# Side-chain chemistry at a minibinder interface with CutA

An aspartate just past the end of a β-strand offers a binding partner both backbone hydrogen bonds and a negative charge. It belongs to the target, the divalent-cation tolerance protein CutA from Pseudonocardiaceae, which is paired here with a 93-residue minibinder. All structures are models, and all effects on binding are predicted from them rather than measured.

Target sequence: MDYVVVTFTTDSKQLATTMAAEVASEECTCCTHIEGPIRRVHRWHGRQHASEQWRVEIEATADGADALVDHLTSHHQGEVHDLLVSDNIGHLAAGAAEPR

Starting binder: SEVIKSIRRISKGVKEELKDYDVKIAEYFSEETYGLIVLAGDRYLVLLENGNIKVFRINGEDFDLIEEENGEGKSDEELTKIIVKLAYKYLLN

Predicted complex (target, then binder):
Amino acid sequence: MDYVVVTFTTDSKQLATTMAAEVASEECTCCTHIEGPIRRVHRWHGRQHASEQWRVEIEATADGADALVDHLTSHHQGEVHDLLVSDNIGHLAAGAAEPR
Amino acid sequence: SEVIKSIRRISKGVKEELKDYDVKIAEYFSEETYGLIVLAGDRYLVLLENGNIKVFRINGEDFDLIEEENGEGKSDEELTKIIVKLAYKYLLN
């Protein structure tokens, strides 16, 4: 049985808790973890922006990942940031193009 | 949403074609950037990012760009084949 890790950040602890509870009830998920607050720094139009975020990490079956991603991106559009679906290389996320 | 589905399809195709090899895959979706990262062994990255394909060699903390290919206008299946070909090329090194 193949597993993937789905990771994203969101704008409040309440949102993170709500989303984690929604997905934890699915049979395709093994574990959910919430980490935060974390400082999210990103660049927009040449300017650096920072915000407080909460990371949600979900270990799910590979077969269930499509439904999980669809749920998060359709029901929580705009609240799910930097979504990553990975085999265990999430720390390398586009890093070859982004060492800056 | 169509970009997410496209990347998901390509990722699955690459994973299936390379299932017997030392390959790890990640899919990335942000406000400005979407892509697929394929780690071939421990020294090469094949990156699909916003329709462009690049291959990097990992050299300690540095990433050396060694190939680049434009994927604009190509179908998900065509992109899958290109990525698999590039990963194969470097898995044997």
């Amino acid at each position: 049985m193949d597993y993937v890790v789905v990771t994203f950040t969101t704008d409040s602890k309440q949102l993170a808790t709500t989303m984690a509870a929604e997905v934890a009830s699915e049979e395709c998920t093994c574990c959910t973890h919430i980490e935060g607050p974390i400082r999210r720094v990103h660049r927009w139009h040449g300017r650096q922006h920072a915000s407080e975020q909460w990371r949600v990490e979900i270990e799910a079956t590979a077969d269930g990942a499509d439904a999980l991603v669809d749920h998060l991106t359709s029901h929580h559009q705009g609240e799910v940031h930097d979504l990553l679906v990975s085999d265990n290389i999430g720390h390398l996320a586009a890093g070859a193009a982004e060492p800056r | 949403s169509e970009v997410i589905k496209s990347i998901r399809r390509i990722s699955k195709g690459v994973k299936e074609e390379l299932k017997d090899y030392d390959v790890k895959i990640a899919e990335y979706f942000s406000e400005e950037t979407y892509g697929l990262i394929v780690l071939a062994g421990d020294r090469y990255l094949v990156l699909l990012e916003n329709g462009n394909i690049k291959v990097f060699r990992i050299n300690g903390e540095d990433f050396d760009l060694i190939e680049e290919e434009n994927g604009e206008g190509k179908s998900d299946e065509e992109l899958t084949k290109i990525i698999v070909k590039l990963a194969y090329k470097y898995l044997l090194n």

Initially, the binder's first strand pairs with the target backbone, matching binder Ile25, Glu27 and Phe29 to target Asp87, Val85 and Leu83. On the binder's first helix, Ile4 rests against target Thr73, Lys15 forms a salt bridge with target Asp87, and Arg8 and Lys12 do so with target Asp66. Each round is compared with the baseline, the best design so far, and its changes are kept only if it ranks better.

## The strand beside Asp87 and the periphery

Round 1 makes p.Ile25Lys + p.Glu31Asp and ranks about level with the start, which remains the baseline. Lys25 keeps the backbone bonds to target Asp87 but forms no salt bridge. The shorter acid at loop position 31 leaves target Arg40 and His81 for Arg100. The pose shifts, adding contacts elsewhere while breaking the binder's Lys15 bridge, so gains and losses may cancel.

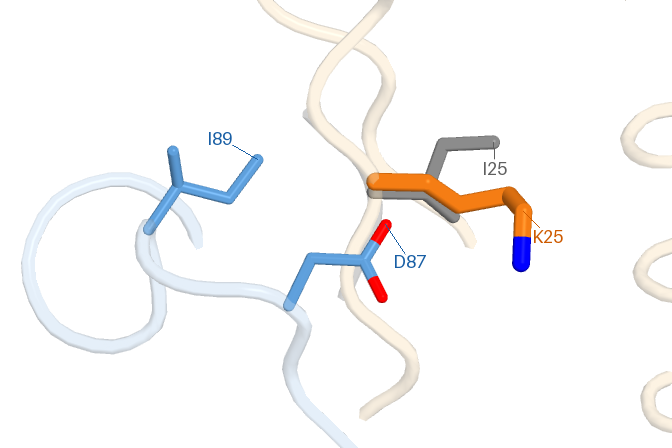
The p.Ile25Lys change near target Asp87 and Ile89, with the old side chain gray, the new one orange and target residues blue. Dashes in these pictures mark polar contacts in a single prediction; the text follows the consensus of the predictions, so the two can differ.

Round 2 makes p.Ile25Arg alone, and predicted binding is far stronger. Arginine retains the backbone bonds, lies against target Asp87 and forms a salt bridge with it. The pose shifts, and binder Lys15 and Tyr28 lose contacts. The long side chain and broad guanidinium group probably engage the carboxylate in a way that lysine does not. This variant becomes the baseline.

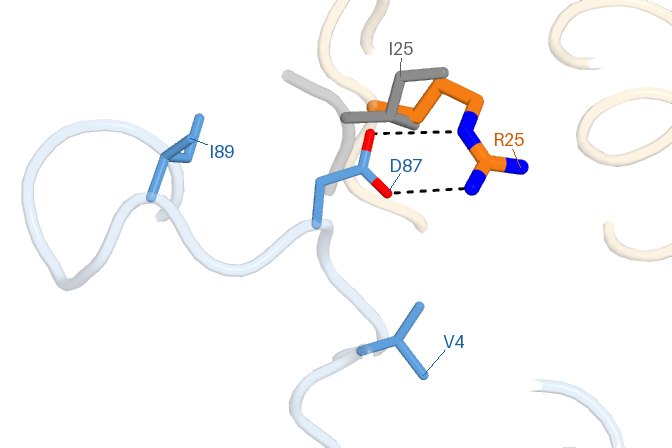
The p.Ile25Arg change beside target Val4, Asp87 and Ile89.

With p.Arg25Glu + p.Asp62Thr, round 3 ranks worse. Glu25 preserves the backbone pairing but sets an acid near target Asp87, and the returning bridge from binder Lys15 does not appear to compensate. Position 62, on the binder's fifth strand, has no lasting target contact in either form, making position 25 the likelier cause.

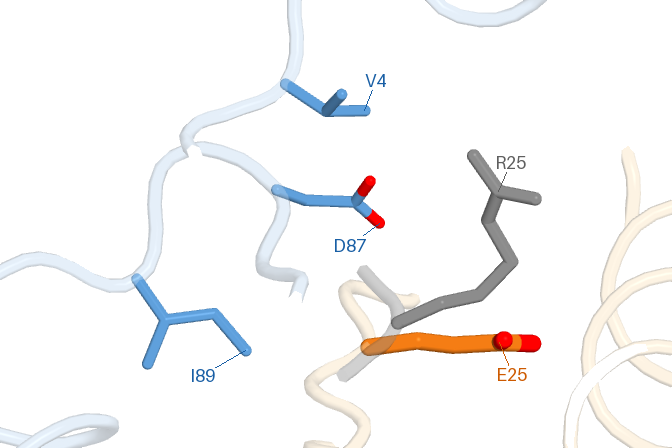
Target Val4, Asp87 and Ile89 around p.Arg25Glu.

Predicted affinity is lower for round 4, p.Glu49Gln + p.Glu61Lys. Glu49 on the binder's third strand only grazes target Pro99, and glutamine loses that touch, while loop position 61 makes no persistent contact before or after. The binder becomes more positive, but the contacts do not explain the result.

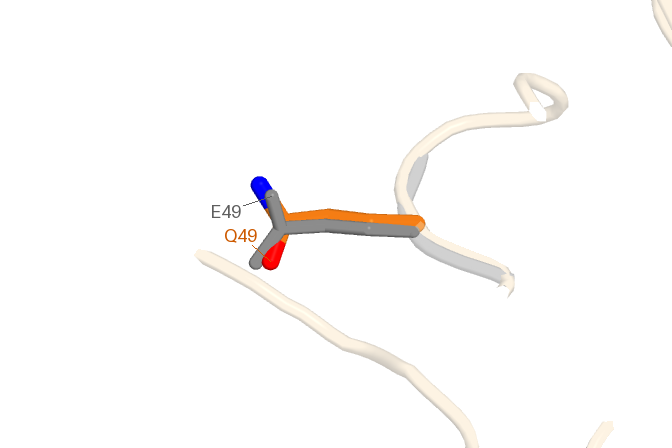
The p.Glu49Gln change, with the old binder laid onto the new pose and no target residue close enough to draw.

## The first helix and the paired strand

Round 5 combines p.Arg8Tyr + p.Glu27Met and ranks far worse. The variant cannot be placed reliably on the target, so only the former contacts can be read. Tyrosine lacks the charge with which Arg8 bridges to target Asp66, and methionine replaces a side chain lying against target Val85. Either change, or both, could be responsible.

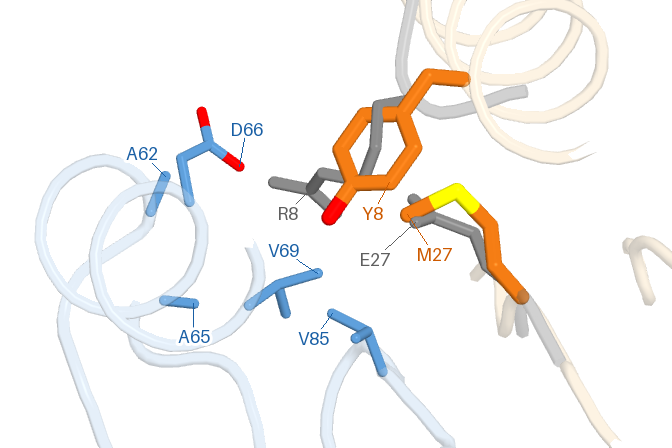
The changes p.Arg8Tyr + p.Glu27Met with target Ala62, Ala65, Asp66, Val69 and Val85.

In round 6, p.Phe29Gln makes predicted binding far weaker, and the binder's position becomes uncertain. In the baseline, Phe29 pairs with the backbone of target Leu83 and packs against that residue. Glutamine has the same backbone groups, which suggests that the loss of a hydrophobic side chain is what matters.

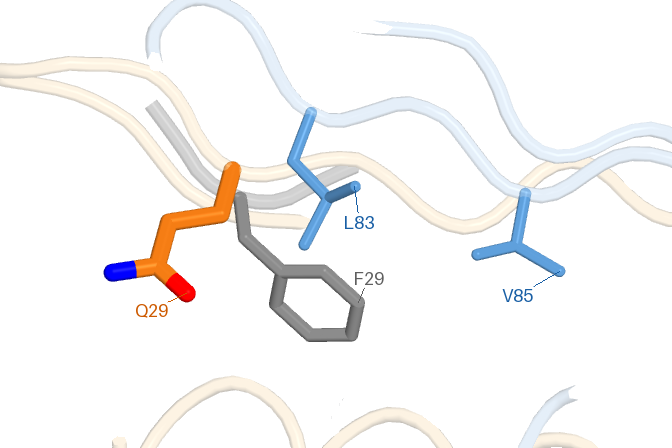
The p.Phe29Gln change beside target Leu83 and Val85.

Round 7, p.Arg25Met + p.Thr80Val, ranks worse. Methionine is long but uncharged and keeps only the backbone bonds to target Asp87, which pairs again with binder Lys15. Position 80 on the binder's second helix has no stable contact either way, so the missing arginine probably accounts for the decline.

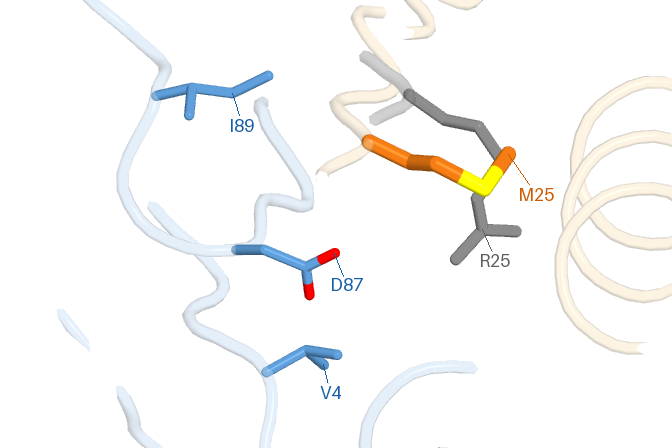
The p.Arg25Met change near target Val4, Asp87 and Ile89.

The single change p.Ile4Gln gives far lower predicted affinity in round 8. No dependable arrangement of the complex emerges. The branched hydrocarbon of Ile4 sits against target Thr73 in the baseline, and a flexible, polar glutamine may be unable to seat the binder's helix against the target's.

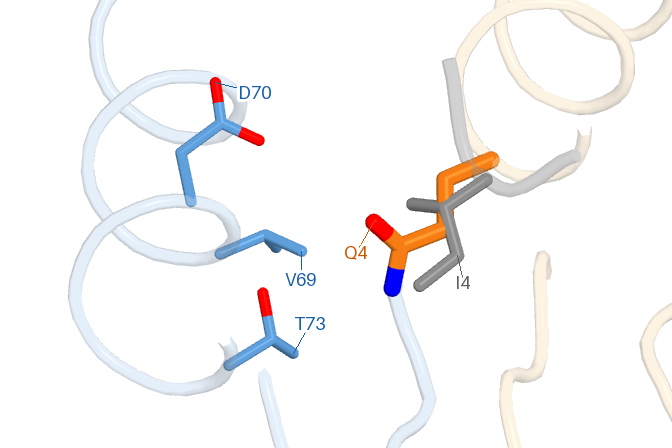
Target Val69, Asp70 and Thr73 around p.Ile4Gln.

Round 9 makes p.Arg25Met + p.Asp62Glu, and predicted binding is weaker. Position 25 again loses its salt bridge to target Asp87, while position 62 stays out of steady contact. Binder Lys15 regains its bridge, and binder Phe56 and Phe63 meet target Pro99, but these gains apparently cannot replace the arginine.

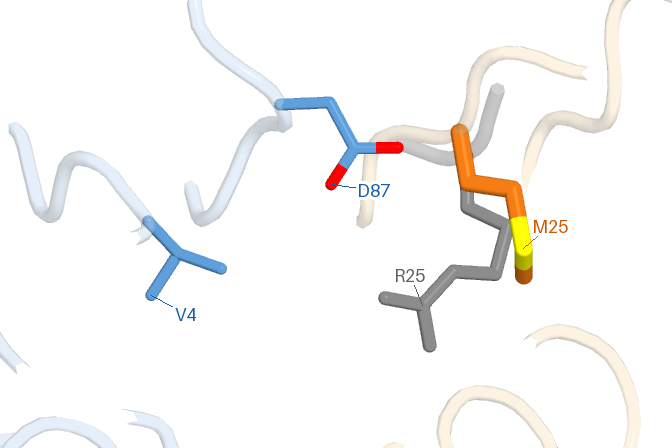
The p.Arg25Met change with target Val4 and Asp87.

For p.Arg8Ser, round 10, the ranking is far worse, and the model gives no trustworthy placement. Serine is short and neutral, so it cannot reproduce the salt bridge to target Asp66. Because this change stands alone, it suggests that losing Arg8 could also have been enough in round 5.

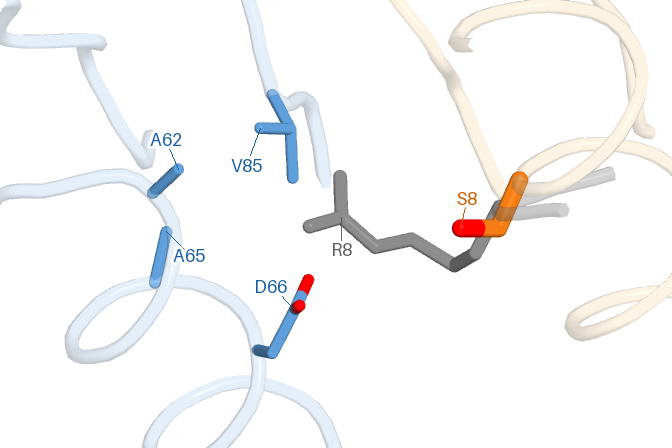
The p.Arg8Ser change near target Ala62, Ala65, Asp66 and Val85.

Round 11 introduces p.Arg25Ser and lowers predicted affinity. Serine keeps the backbone bonds and makes its own hydrogen bond to target Asp87. A small neutral donor thus seems an incomplete substitute for arginine's combination of charge and packing.

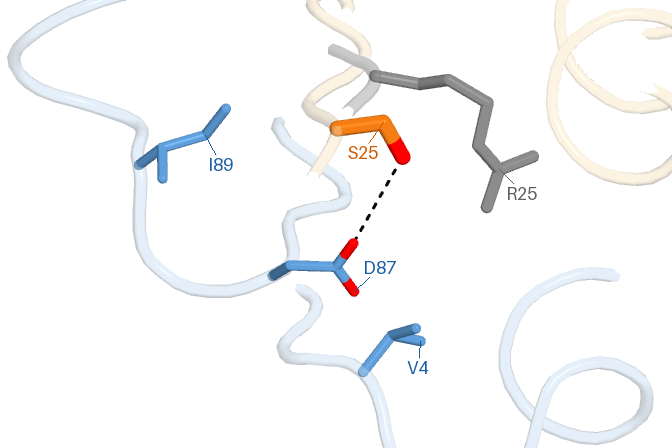
Target Val4, Asp87 and Ile89 around p.Arg25Ser.

Predicted binding is far weaker in round 12, with p.Arg8Glu + p.Lys24Arg, and the bound geometry is unresolved. Glu8 would face target Asp66 with a like charge. Lys24, which lies against target Ile89 in the baseline, is replaced conservatively. The charge reversal is the more plausible cause given round 10, although the two changes are not separated.

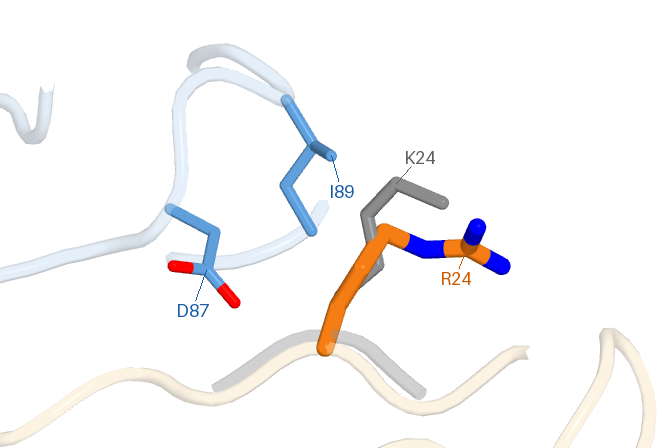
The p.Lys24Arg change near target Asp87 and Ile89, with the variant laid onto the earlier design's pose.

## The binder's sheet and the target's C-terminal segment

Round 13, p.Leu45Phe, leaves predicted affinity essentially unchanged and is not kept. Leu45 on the binder's third strand just brushes target Ala96, and phenylalanine finds no lasting contact. The extra bulk seems to add nothing to the interface.

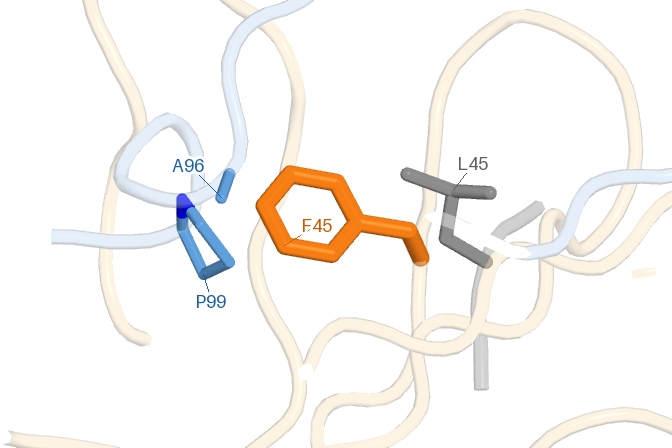
The p.Leu45Phe change with target Ala96 and Pro99.

Round 14, p.Thr33Arg + p.Leu39Tyr, ranks better. On the binder's second strand, Leu39 scarcely reaches target Ile89, whereas Tyr39 rests on target Leu92 and hydrogen-bonds to the backbone of Ala96, a dual role that suits a ring bearing a hydroxyl. Binder Ser30 gains a hydrogen bond to target Asp82, and binder Phe56 and Phe63 settle against target Pro99. Arg33, in a binder loop, lies near the like charge of target Arg100. Tyrosine therefore looks the more helpful change, but neither is tested alone. Both join Arg25 in the baseline.

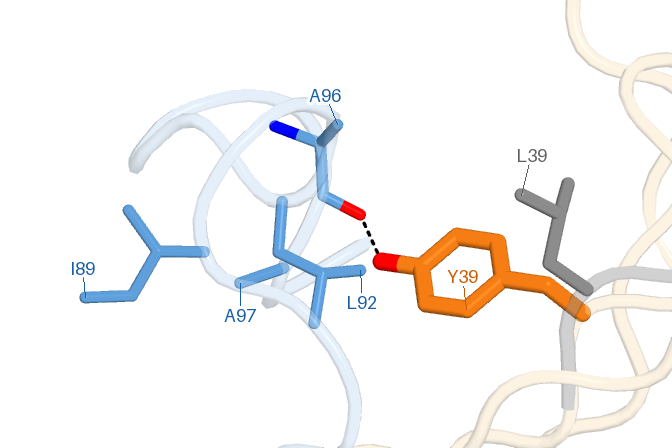
The p.Leu39Tyr change among target Ile89, Leu92, Ala96 and Ala97.

With p.Arg25Met + p.Phe63Gly, predicted affinity is lower in round 15. Methionine again forfeits the salt bridge to target Asp87, which binder Lys15 takes up. Glycine removes a fifth-strand ring from target Gly95, Ala96 and Pro99, and the binder's Ser30 hydrogen bond also goes. Since the other Met25 variants rank worse too, the cost of losing Phe63 is unknown.

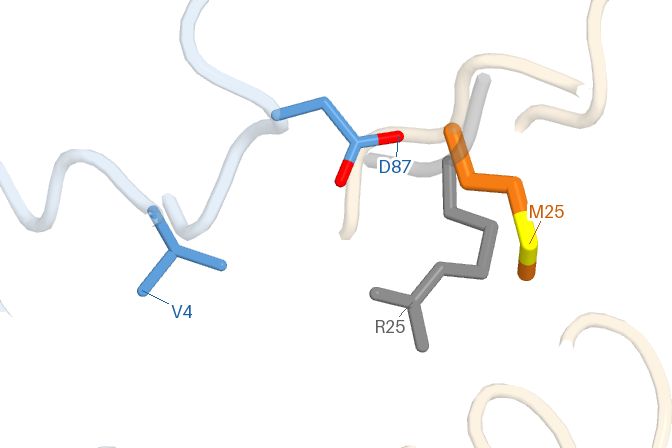
Target Val4 and Asp87 beside p.Arg25Met.

Round 16 pairs p.Lys24Leu + p.Tyr28Met and ranks about the same, so the baseline stands. On the binder's first strand, Leu24 stays against target Asp87 while exchanging Asn88 for His91. Met28 reaches target Glu98 in place of tyrosine's faint contacts with Leu83, Leu84 and Ala97. Packing is redistributed with no evident net benefit.

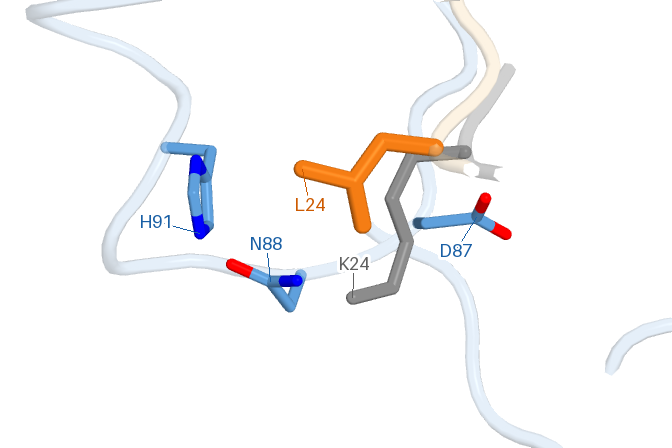
The p.Lys24Leu change near target Asp87, Asn88 and His91.

In round 17, p.Phe29Trp weakens predicted binding. Tryptophan keeps the backbone bond and packing at target Leu83 and extends to Val85, while binder Ser30 loses its hydrogen bond to target Asp82. The larger ring may fit less comfortably despite touching more of the target. The penalty is milder than with glutamine, consistent with a preference for a hydrophobic group of phenylalanine's size.

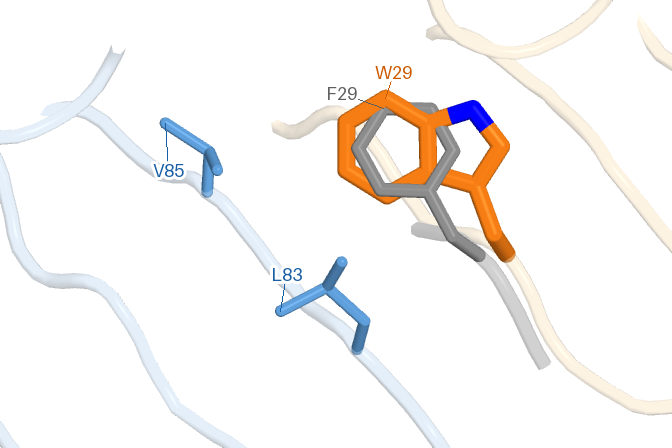
Target Leu83 and Val85 beside p.Phe29Trp.

Round 18 makes p.Tyr28Phe + p.Leu47Met, and predicted affinity is higher, so both changes are kept. Phe28 has the same marginal contacts as tyrosine with target Leu83, Leu84 and Ala97. On the binder's third strand, Met47 lies against target Pro99, which leucine only skims. Its longer, flexible side chain may follow the proline ring more closely, although removing the hydroxyl at position 28 could also contribute. The Ser30 hydrogen bond is lost here as well, so that loss alone is unlikely to explain round 17.

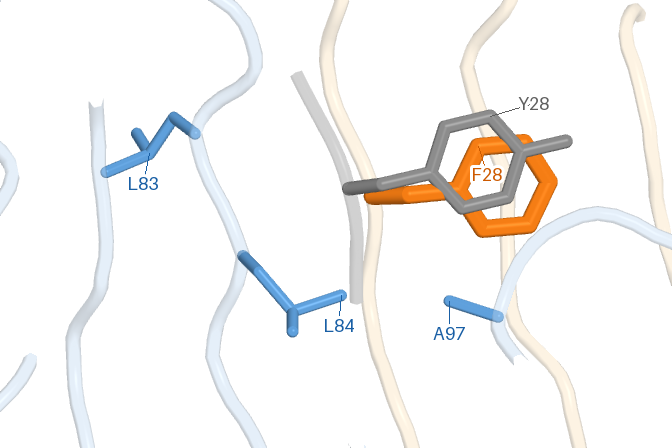
The p.Tyr28Phe change with target Leu83, Leu84 and Ala97.

## The interface as a whole

The best design is that of round 18, carrying p.Ile25Arg + p.Tyr28Phe + p.Thr33Arg + p.Leu39Tyr + p.Leu47Met. It ranks far better than the start, and its interface is modelled with confidence. In this complex, binder Arg33 forms a salt bridge with target Glu98 and a hydrogen bond to the backbone of Pro99.

Final binder: SEVIKSIRRISKGVKEELKDYDVKRAEFFSEERYGLIVYAGDRYLVMLENGNIKVFRINGEDFDLIEEENGEGKSDEELTKIIVKLAYKYLLN

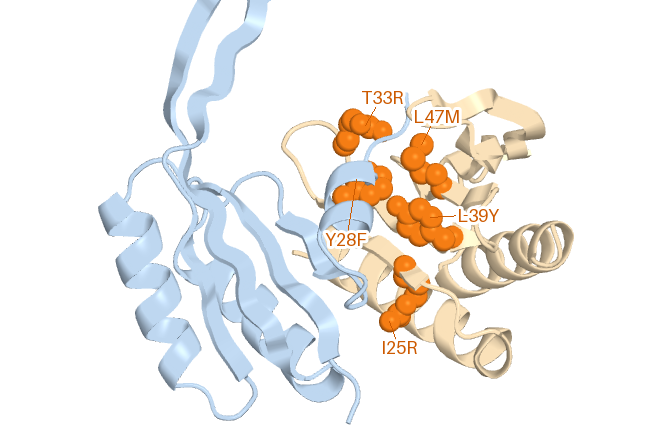
The final complex, with the target pale blue, the binder pale orange and side chains that differ from the start as orange spheres.

The predictions favor a binder whose positions 25, 27 and 29 pair with the backbone of target Asp87, Val85 and Leu83. Among the side chains tried, arginine suits position 25 best and phenylalanine position 29. On the binder's first helix, they favor hydrophobic Ile4 against target Thr73 and positive Arg8, accompanied by Lys12, at target Asp66. The best design also gathers nonpolar Leu45, Met47, Phe56 and Phe63 around target Pro99, although support for Met47 comes only jointly with Phe28, and for Tyr39 only jointly with Arg33.

The predictions most strongly disfavor removing the positive charge at binder position 8 or placing polar glutamine at position 4 or 29. They also count against neutral or acidic replacements for Arg25 and against tryptophan at position 29.